# Nanobody variants against an SseB N-terminal domain protein

The target was an SseB protein N-terminal domain-containing protein from Sulfolobaceae: MDKELLNFLLNNEPQRIYKDDKYLEILNKLSEIDAKLQLLLKSKPNKSICEQILGKTYVIVSASEIDPKLHPSLFILDLDGEKVLVTFKDTIELLKMYFMIYKDQVEIKIPRRLTPLFGFLKKNGLIYLDHEDMTYKFV

The starting nanobody, numbered sequentially like the target, was: QVQLQESGGGLVQPGGSLRLSCAASGSSTDIDVMGWYRQAPGKQRELVAAITDDGRTAYADSVKGRFTISRDNAKNTVYLQMNSLKPEDTAVYYCTAIDAETEDLYWGQGTQVTVSS

A model of the two together, with the target as the first chain:
């Protein structure tokens, strides 16, 4: 809380903000409100899968945490029977467009926000470079 | 936001030709890659052709030599010249564009192409 704003609220006169009885009372109430807000934030449900993807481009979650029937816009790829990779179908189509147009140069041309997804797919053998046409393809 | 409007679809006999057009408009006109997808009934959507703002092109194997993608950057318009059409080319054709700034992919509403005797 800005001390000058607090002083204005307490007495409406143009004075420096001081720690008097009313000022301290307001600060204590603000501290209580902040503590209650922190408790509410701790109890807030986790972000939806869609919100997590918007922040990270893709996520890896337990297969039990996602029902494909509830998320028709999501691309869900099984990794090991327990974990799945989840991203938007449009993100996959964006990758495919870059694979087609930039071929073996795609690693340097891909949008920076897609680099972690591309790297994950490549590292885990989920895409490969087809040397017949020099194009990355999904396994 | 980018809005895409396709035109030029229709009914054509095998061996015929069509030219699709798609104009991009909206608050952003800096368009990186434009392209065409198609989706036949009961099939998955497939990438047909793409073109960069500096004129680099790529084509699906199924259309190479028959289809030509081109672009007019001044009009933010992409074209697909489709020659030697086959019944297998029957699909809804969707224009796509990538906003250069946000890197988001946008889709048009689609235009029907039907190749039938």
């Amino acid at each position: 809380m800005d001390k000058e704003l607090l002083n204005f609220l307490l007495n409406n006169e143009p004075q420096r903000i001081y720690k008097d009885d009313k000022y301290l009372e307001i600060l204590n109430k603000l501290s209580e409100i902040d503590a209650k807000l922190q408790l509410l934030l701790k109890s807030k449900p986790n972000k939806s899968i869609c919100e997590q993807i918007l922040g990270k481009t893709y996520v890896i979650v337990s297969a039990s945490e996602i029902d494909p029937k509830l998320h028709p816009s999501l691309f869900i790829l099984d990794l090991d029977g327990e974990k799945v990779l989840v991203t938007f179908k449009d993100t996959i189509e964006l990758l495919k467009m870059y694979f087609m147009i930039y071929k073996d140069q795609v690693e340097i041309k891909i949008p920076r926000r897609l680099t972690p997804l591309f790297g994950f797919l490549k590292k885990n053998g989920l895409i490969y470079l087809d040397h017949e046409d020099m194009t990355y393809k999904f396994v | 936001q980018v809005q895409l409007q396709e035109s030029g679809g229709g009914l054509v006999q095998p061996g015929g030709s069509l030219r699709l057009s798609c104009a991009a408009s909206g608050s952003s006109t800096d368009i990186d890659v434009m392209g065409w997808y198609r989706q036949a009934p009961g099939k998955q959507r497939e990438l047909v052709a793409a073109i960069t703002d500096d004129g680099r092109t790529a084509y699906a194997d199924s259309v190479k030599g028959r289809f030509t993608i081109s672009r007019d950057n001044a009009k933010n318009t992409v074209y697909l010249q489709m020659n030697s059409l086959k019944p297998e080319d029957t699909a809804v054709y969707y224009c796509t564009a990538i906003d250069a700034e946000t890197e988001d992919l946008y889709w048009g509403q689609g235009t029907q192409v039907t190749v039938s005797s």

All structures and outcomes here were computed, by predicting each complex and assessing its interface, and none was measured.

1. The first variant changed the nanobody's alanine 58 to isoleucine and leucine 105 to isoleucine, for a predicted loss. In CDR2, Ile58 lay against target Met100 and Ile101, as alanine had. In CDR3, Ile105 kept target Leu94 but gave up Glu93, and framework Tyr37 lost its packing against target Glu93 and Met97. Either edit could have been responsible. The starting design remained the template, the best design so far, on which the next edits were made.

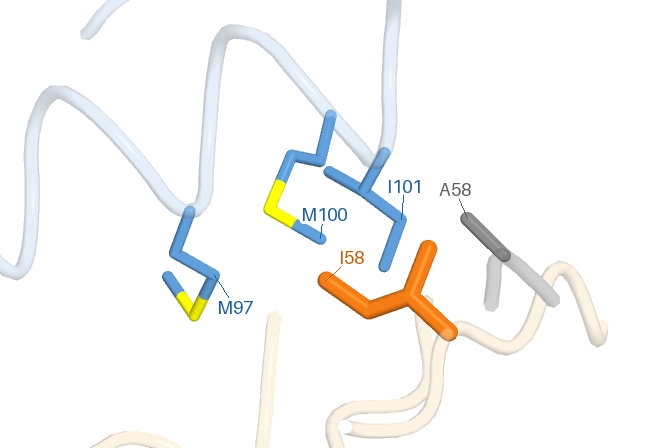
Alanine 58 to isoleucine beside target Met97, Met100 and Ile101, with the old side chain gray, the new one orange and target residues blue. Throughout, dashed lines are the polar contacts of just the one model drawn; the discussion ignores those that don't recur across predictions.

2. Alanine 100 to arginine, in CDR3, made no appreciable difference. Neither side chain held a steady contact with the target, so the added charge apparently had no partner. The template stayed.

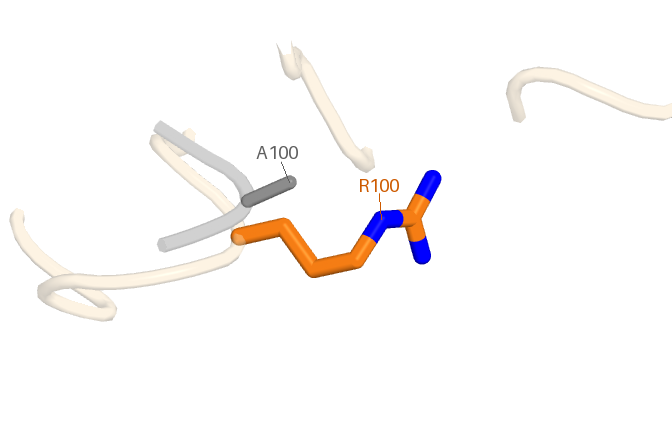
Alanine 100 to arginine, with no target residue close enough to draw.

3. With valine 33 to isoleucine, in CDR1, the modelled interface improved. Valine had reached only target Met97, whereas isoleucine also met Tyr98 and Ile101. One extra carbon probably filled out this hydrophobic patch of helix, outweighing a lost hydrogen bond from the binder's Asp32 to target Tyr98. This variant became the template.

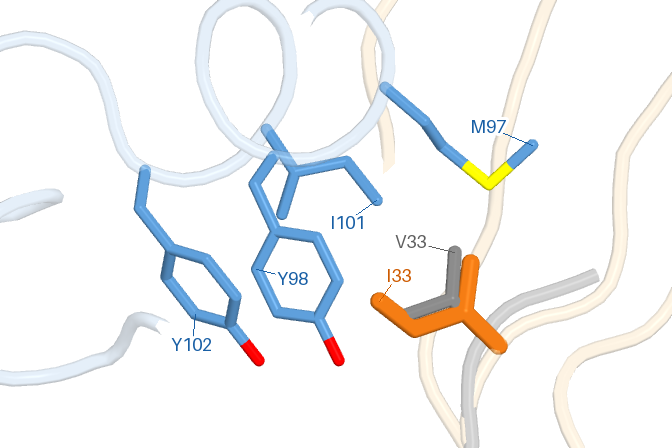
Valine 33 to isoleucine among target Met97, Tyr98, Ile101 and Tyr102.

4. Glutamate 103 to aspartate, in CDR3, left the prediction level and was not kept. The shorter acid still rested against target Pro111 and still bonded to Arg113 through its own backbone, an interaction that needs no particular side chain length.

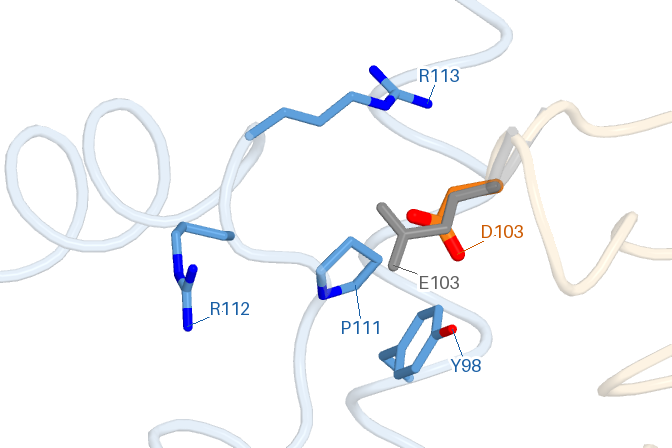
Glutamate 103 to aspartate near target Pro111, Arg112 and Arg113.

5. Alanine 58 to valine with tyrosine 59 to phenylalanine gave a poorer predicted binder, so the template stood. Val58 retained target Met100 and Ile101, while position 59 lost its faint contact with Met100. Farther away, the binder's Ile33 and Ile98 both came off target Met97, suggesting that the nanobody sat less snugly on the helix.

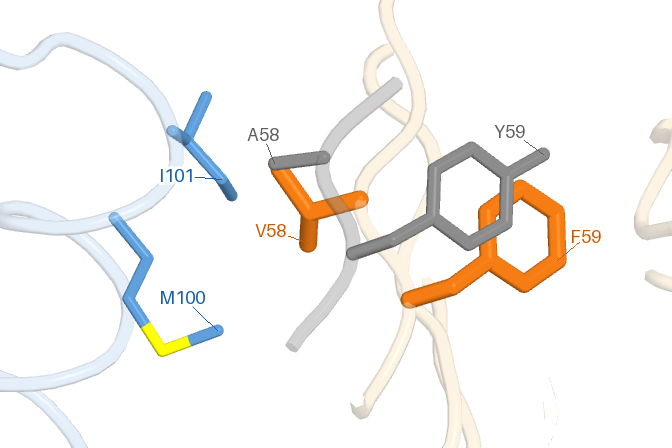
Alanine 58 to valine and tyrosine 59 to phenylalanine, by target Met100 and Ile101.

6. Alanine 58 to tryptophan, on its own, brought a predicted loss and was dropped. The large ring met the same target residues as alanine, Met100 and Ile101, but framework Tyr37 and Trp107 stopped packing against target Glu93. All three variants with a larger residue 58 had now fared worse, which pointed to a shortage of room.

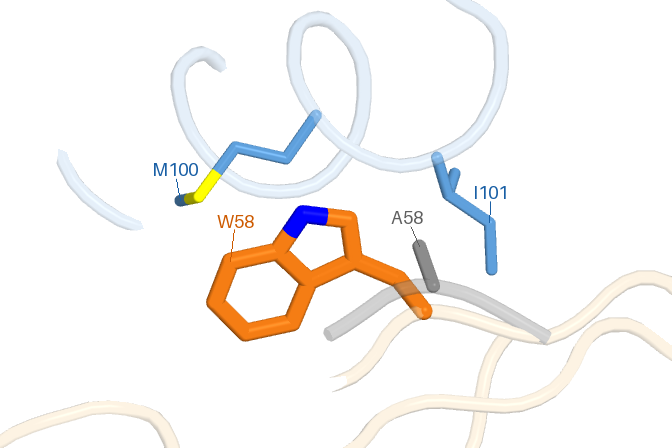
Alanine 58 to tryptophan next to target Met100 and Ile101.

7. Tyrosine 59 to phenylalanine alone was neutral, and the template was unchanged. With or without its hydroxyl, the ring only grazed target Met100. That made Val58 the likelier cause of the loss in variant 5.

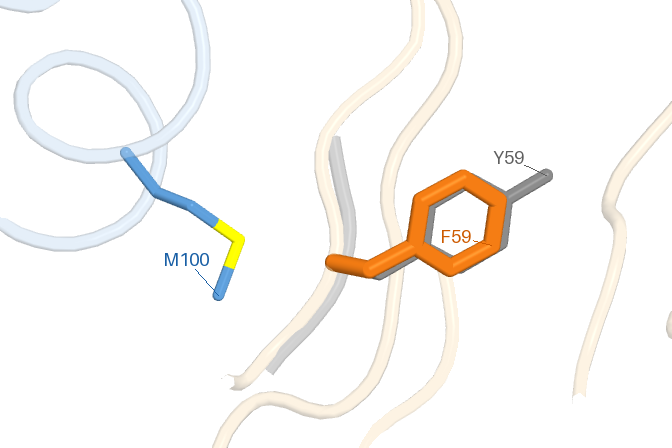
Tyrosine 59 to phenylalanine near target Met100.

8. Aspartate 104 to glutamate, in CDR3, produced neither a predicted gain nor a loss, and was left behind. Aspartate had brushed target Arg113, and the longer glutamate found no lasting partner. An opposite charge nearby did not guarantee a salt bridge.

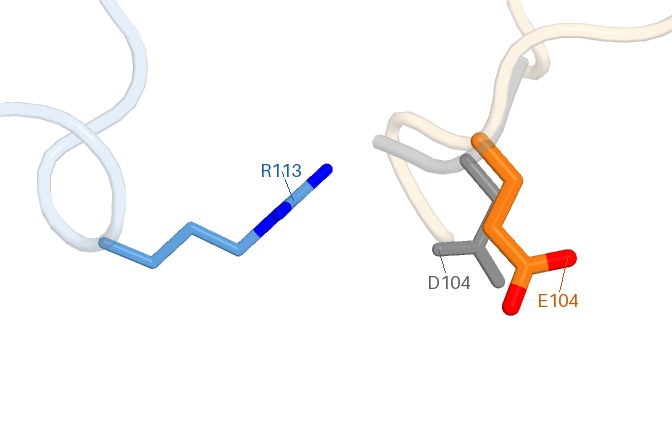
Aspartate 104 to glutamate near target Arg113.

9. Threonine 52 to arginine and tyrosine 59 to glutamine, both in CDR2, came out about even with the template, which stayed. Arg52 added target Tyr102 to threonine's contact with Ile101, but the binder's Arg56 and Ala58 both lost their packing against Ile101. Gln59 remained at the fringe of target Met100. The loop seemed to have traded one set of contacts for another.

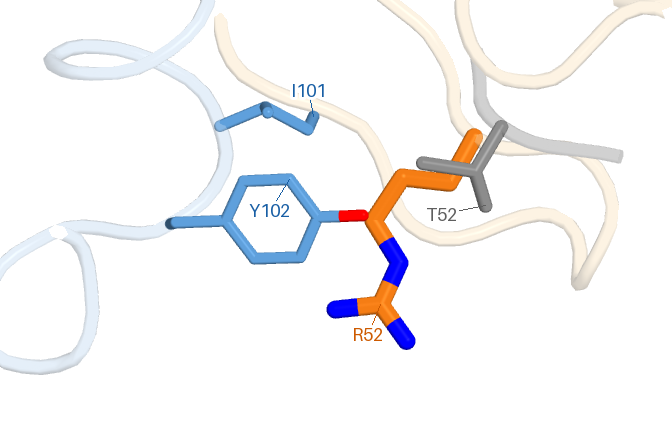
Threonine 52 to arginine beside target Ile101 and Tyr102.

10. When aspartate 32 to phenylalanine was combined with isoleucine 98 to arginine, the modelled interface deteriorated sharply, and the variant was discarded. The nanobody could no longer be placed reliably on the target. Asp32 had only skimmed target Tyr98, while the binder's Ile98 had nestled among target Leu94, Met97 and Tyr98. Pushing a charge into that hydrophobic cluster was the more plausible cause, although neither edit was tried alone.

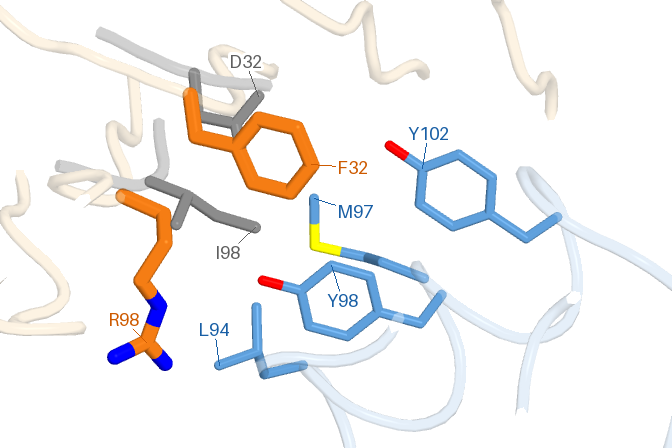
Isoleucine 98 to arginine and aspartate 32 to phenylalanine, with target Leu94, Met97, Tyr98 and Tyr102.

11. Threonine 102 to leucine, in CDR3, changed little and was not adopted. Both residues made only glancing contact with target Arg113, so leucine presumably had little surface to bury itself against.

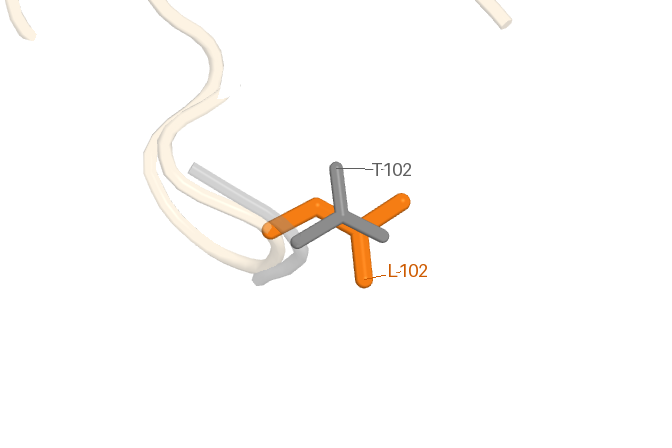
Threonine 102 to leucine, with no target residue within drawing range.

12. Threonine 52 to isoleucine together with glutamate 103 to aspartate made a poorer predicted binder, and the template held. Asp103 preserved the contacts with target Pro111 and Arg113, as it had when neutral by itself. Ile52 reached target Tyr102 as well as Ile101, while the binder's Arg56 slipped off Ile101. Suspicion therefore fell on position 52.

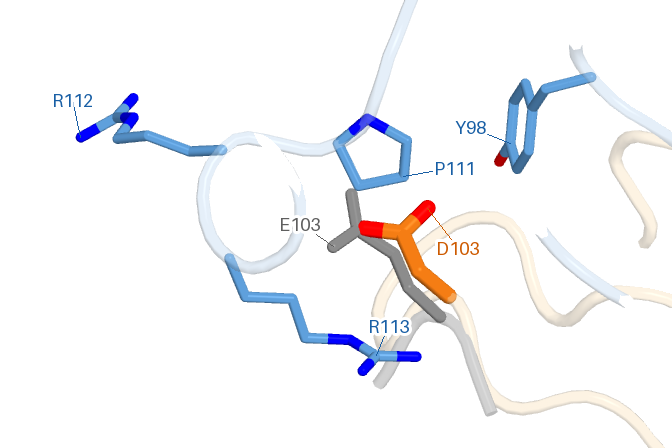
Glutamate 103 to aspartate, shown with target Pro111, Arg112 and Arg113.

13. Threonine 52 to isoleucine alone also gave a predicted loss and was set aside. Again Ile52 gained target Tyr102 and the binder's Arg56 lost Ile101. Yet that exchange had also occurred with Arg52 in the neutral variant 9, so these contacts did not explain the result.

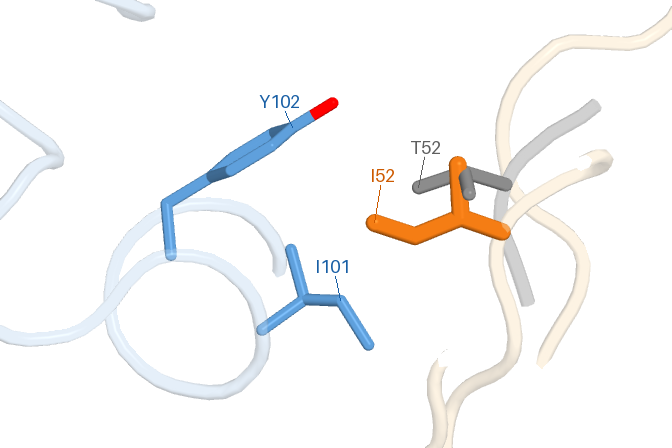
Threonine 52 to isoleucine against target Ile101 and Tyr102.

14. Alanine 58 to glycine yielded a better predicted binder and became the template. Without its methyl group, the position had only slight contact with target Met100 and Ile101. Elsewhere, however, the binder's Tyr37 gained a hydrogen bond to target Glu93, its Leu47 reached Lys96, and its Glu103 formed a salt bridge with Arg113. Removing bulk probably let the nanobody settle more comfortably, consistent with the losses seen for larger residues here.

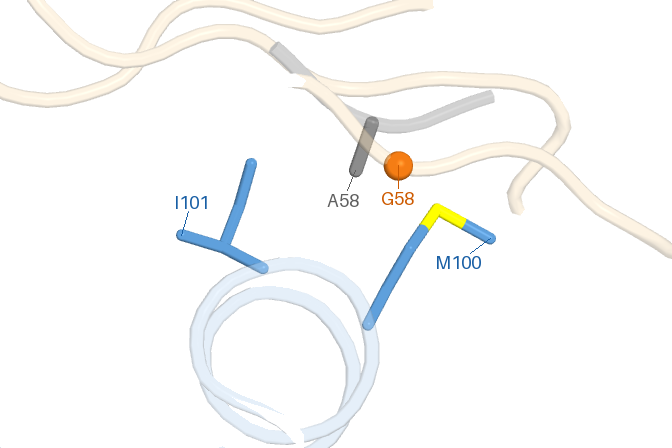
Alanine 58 to glycine beside target Met100 and Ile101.

15. Glutamate 103 to valine with aspartate 104 to threonine brought a predicted gain, and both edits entered the template. Glu103 had contacted target Pro111 and held Arg113 by a backbone hydrogen bond and a salt bridge. Val103 gave these up and instead lay against Arg113 and Leu114. Thr104 lightly touched target Leu94, where aspartate had no steady contact. The binder's Thr52 also picked up target Tyr102, and its Leu105 picked up Glu93. Nonpolar contact may have suited this edge better than two acids, but the credit could not be divided between the edits.

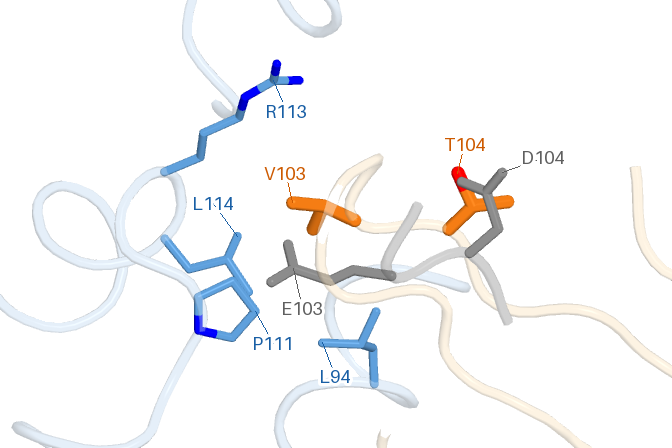
Glutamate 103 to valine and aspartate 104 to threonine, with target Leu94, Pro111, Arg113 and Leu114.

16. Isoleucine 51 to leucine, in CDR2, left the modelled interface much as it was and was not retained. Both isomers were marginal neighbours of target Ile101, so their different branching probably mattered little.

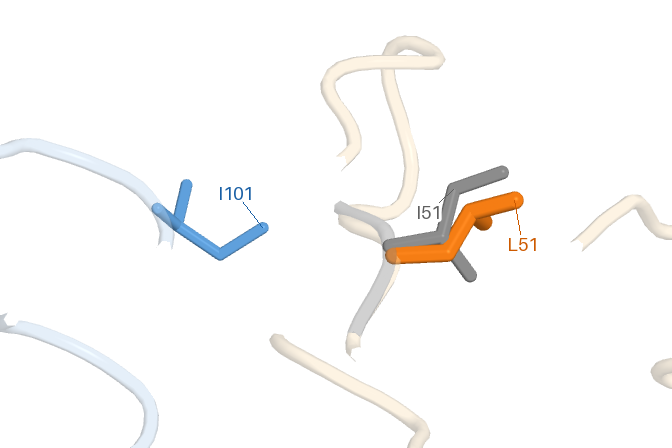
Isoleucine 51 to leucine near target Ile101.

17. Tyrosine 59 to threonine was a draw with the template, which stayed in place. The small polar residue grazed target Met100 just as the ring had, suggesting again that this position contributed little.

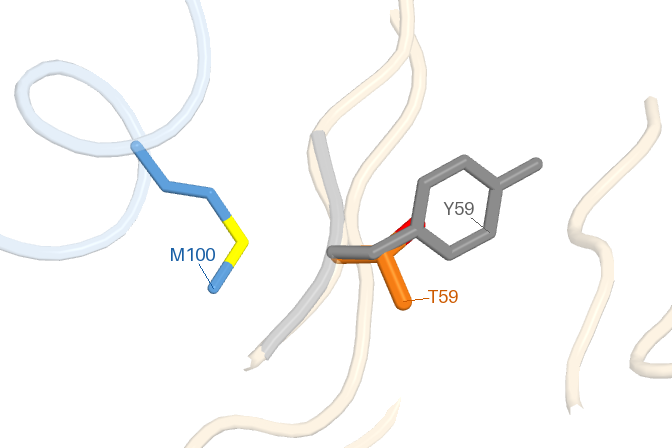
Tyrosine 59 to threonine near target Met100.

The best design overall was variant 15, carrying Ile33, Gly58, Val103 and Thr104. It was a far better predicted binder than the start, with a confidently modelled interface.

Its sequence was: QVQLQESGGGLVQPGGSLRLSCAASGSSTDIDIMGWYRQAPGKQRELVAAITDDGRTGYADSVKGRFTISRDNAKNTVYLQMNSLKPEDTAVYYCTAIDAETVTLYWGQGTQVTVSS

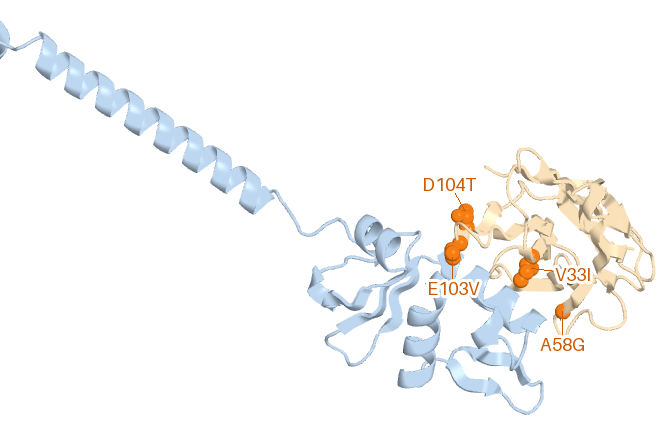
The final complex, with the target pale blue, the binder pale orange and side chains that differ from the start as orange spheres.

So what did this target want from a binder? The predictions favored close hydrophobic cover of its helical patch at Leu94, Met97, Tyr98, Met100 and Ile101. The nanobody supplied that with isoleucines at 33 and 98, supported by Leu47 and by Thr52 and Arg56 over target Ile101 and Tyr102. Hydrogen bonds bordered the patch, from the binder's Tyr37 to target Glu93, Trp107 to Asp90, and Asp32 to Tyr98.

The predictions also favored glycine at binder position 58, and valine at 103, facing target Arg113 and Leu114, paired with threonine at 104. They were indifferent to the substitutions tried at binder positions 51, 59, 100 and 102. They argued against bulk at 58, isoleucine at 52 and, most strongly, arginine at 98 combined with phenylalanine at 32.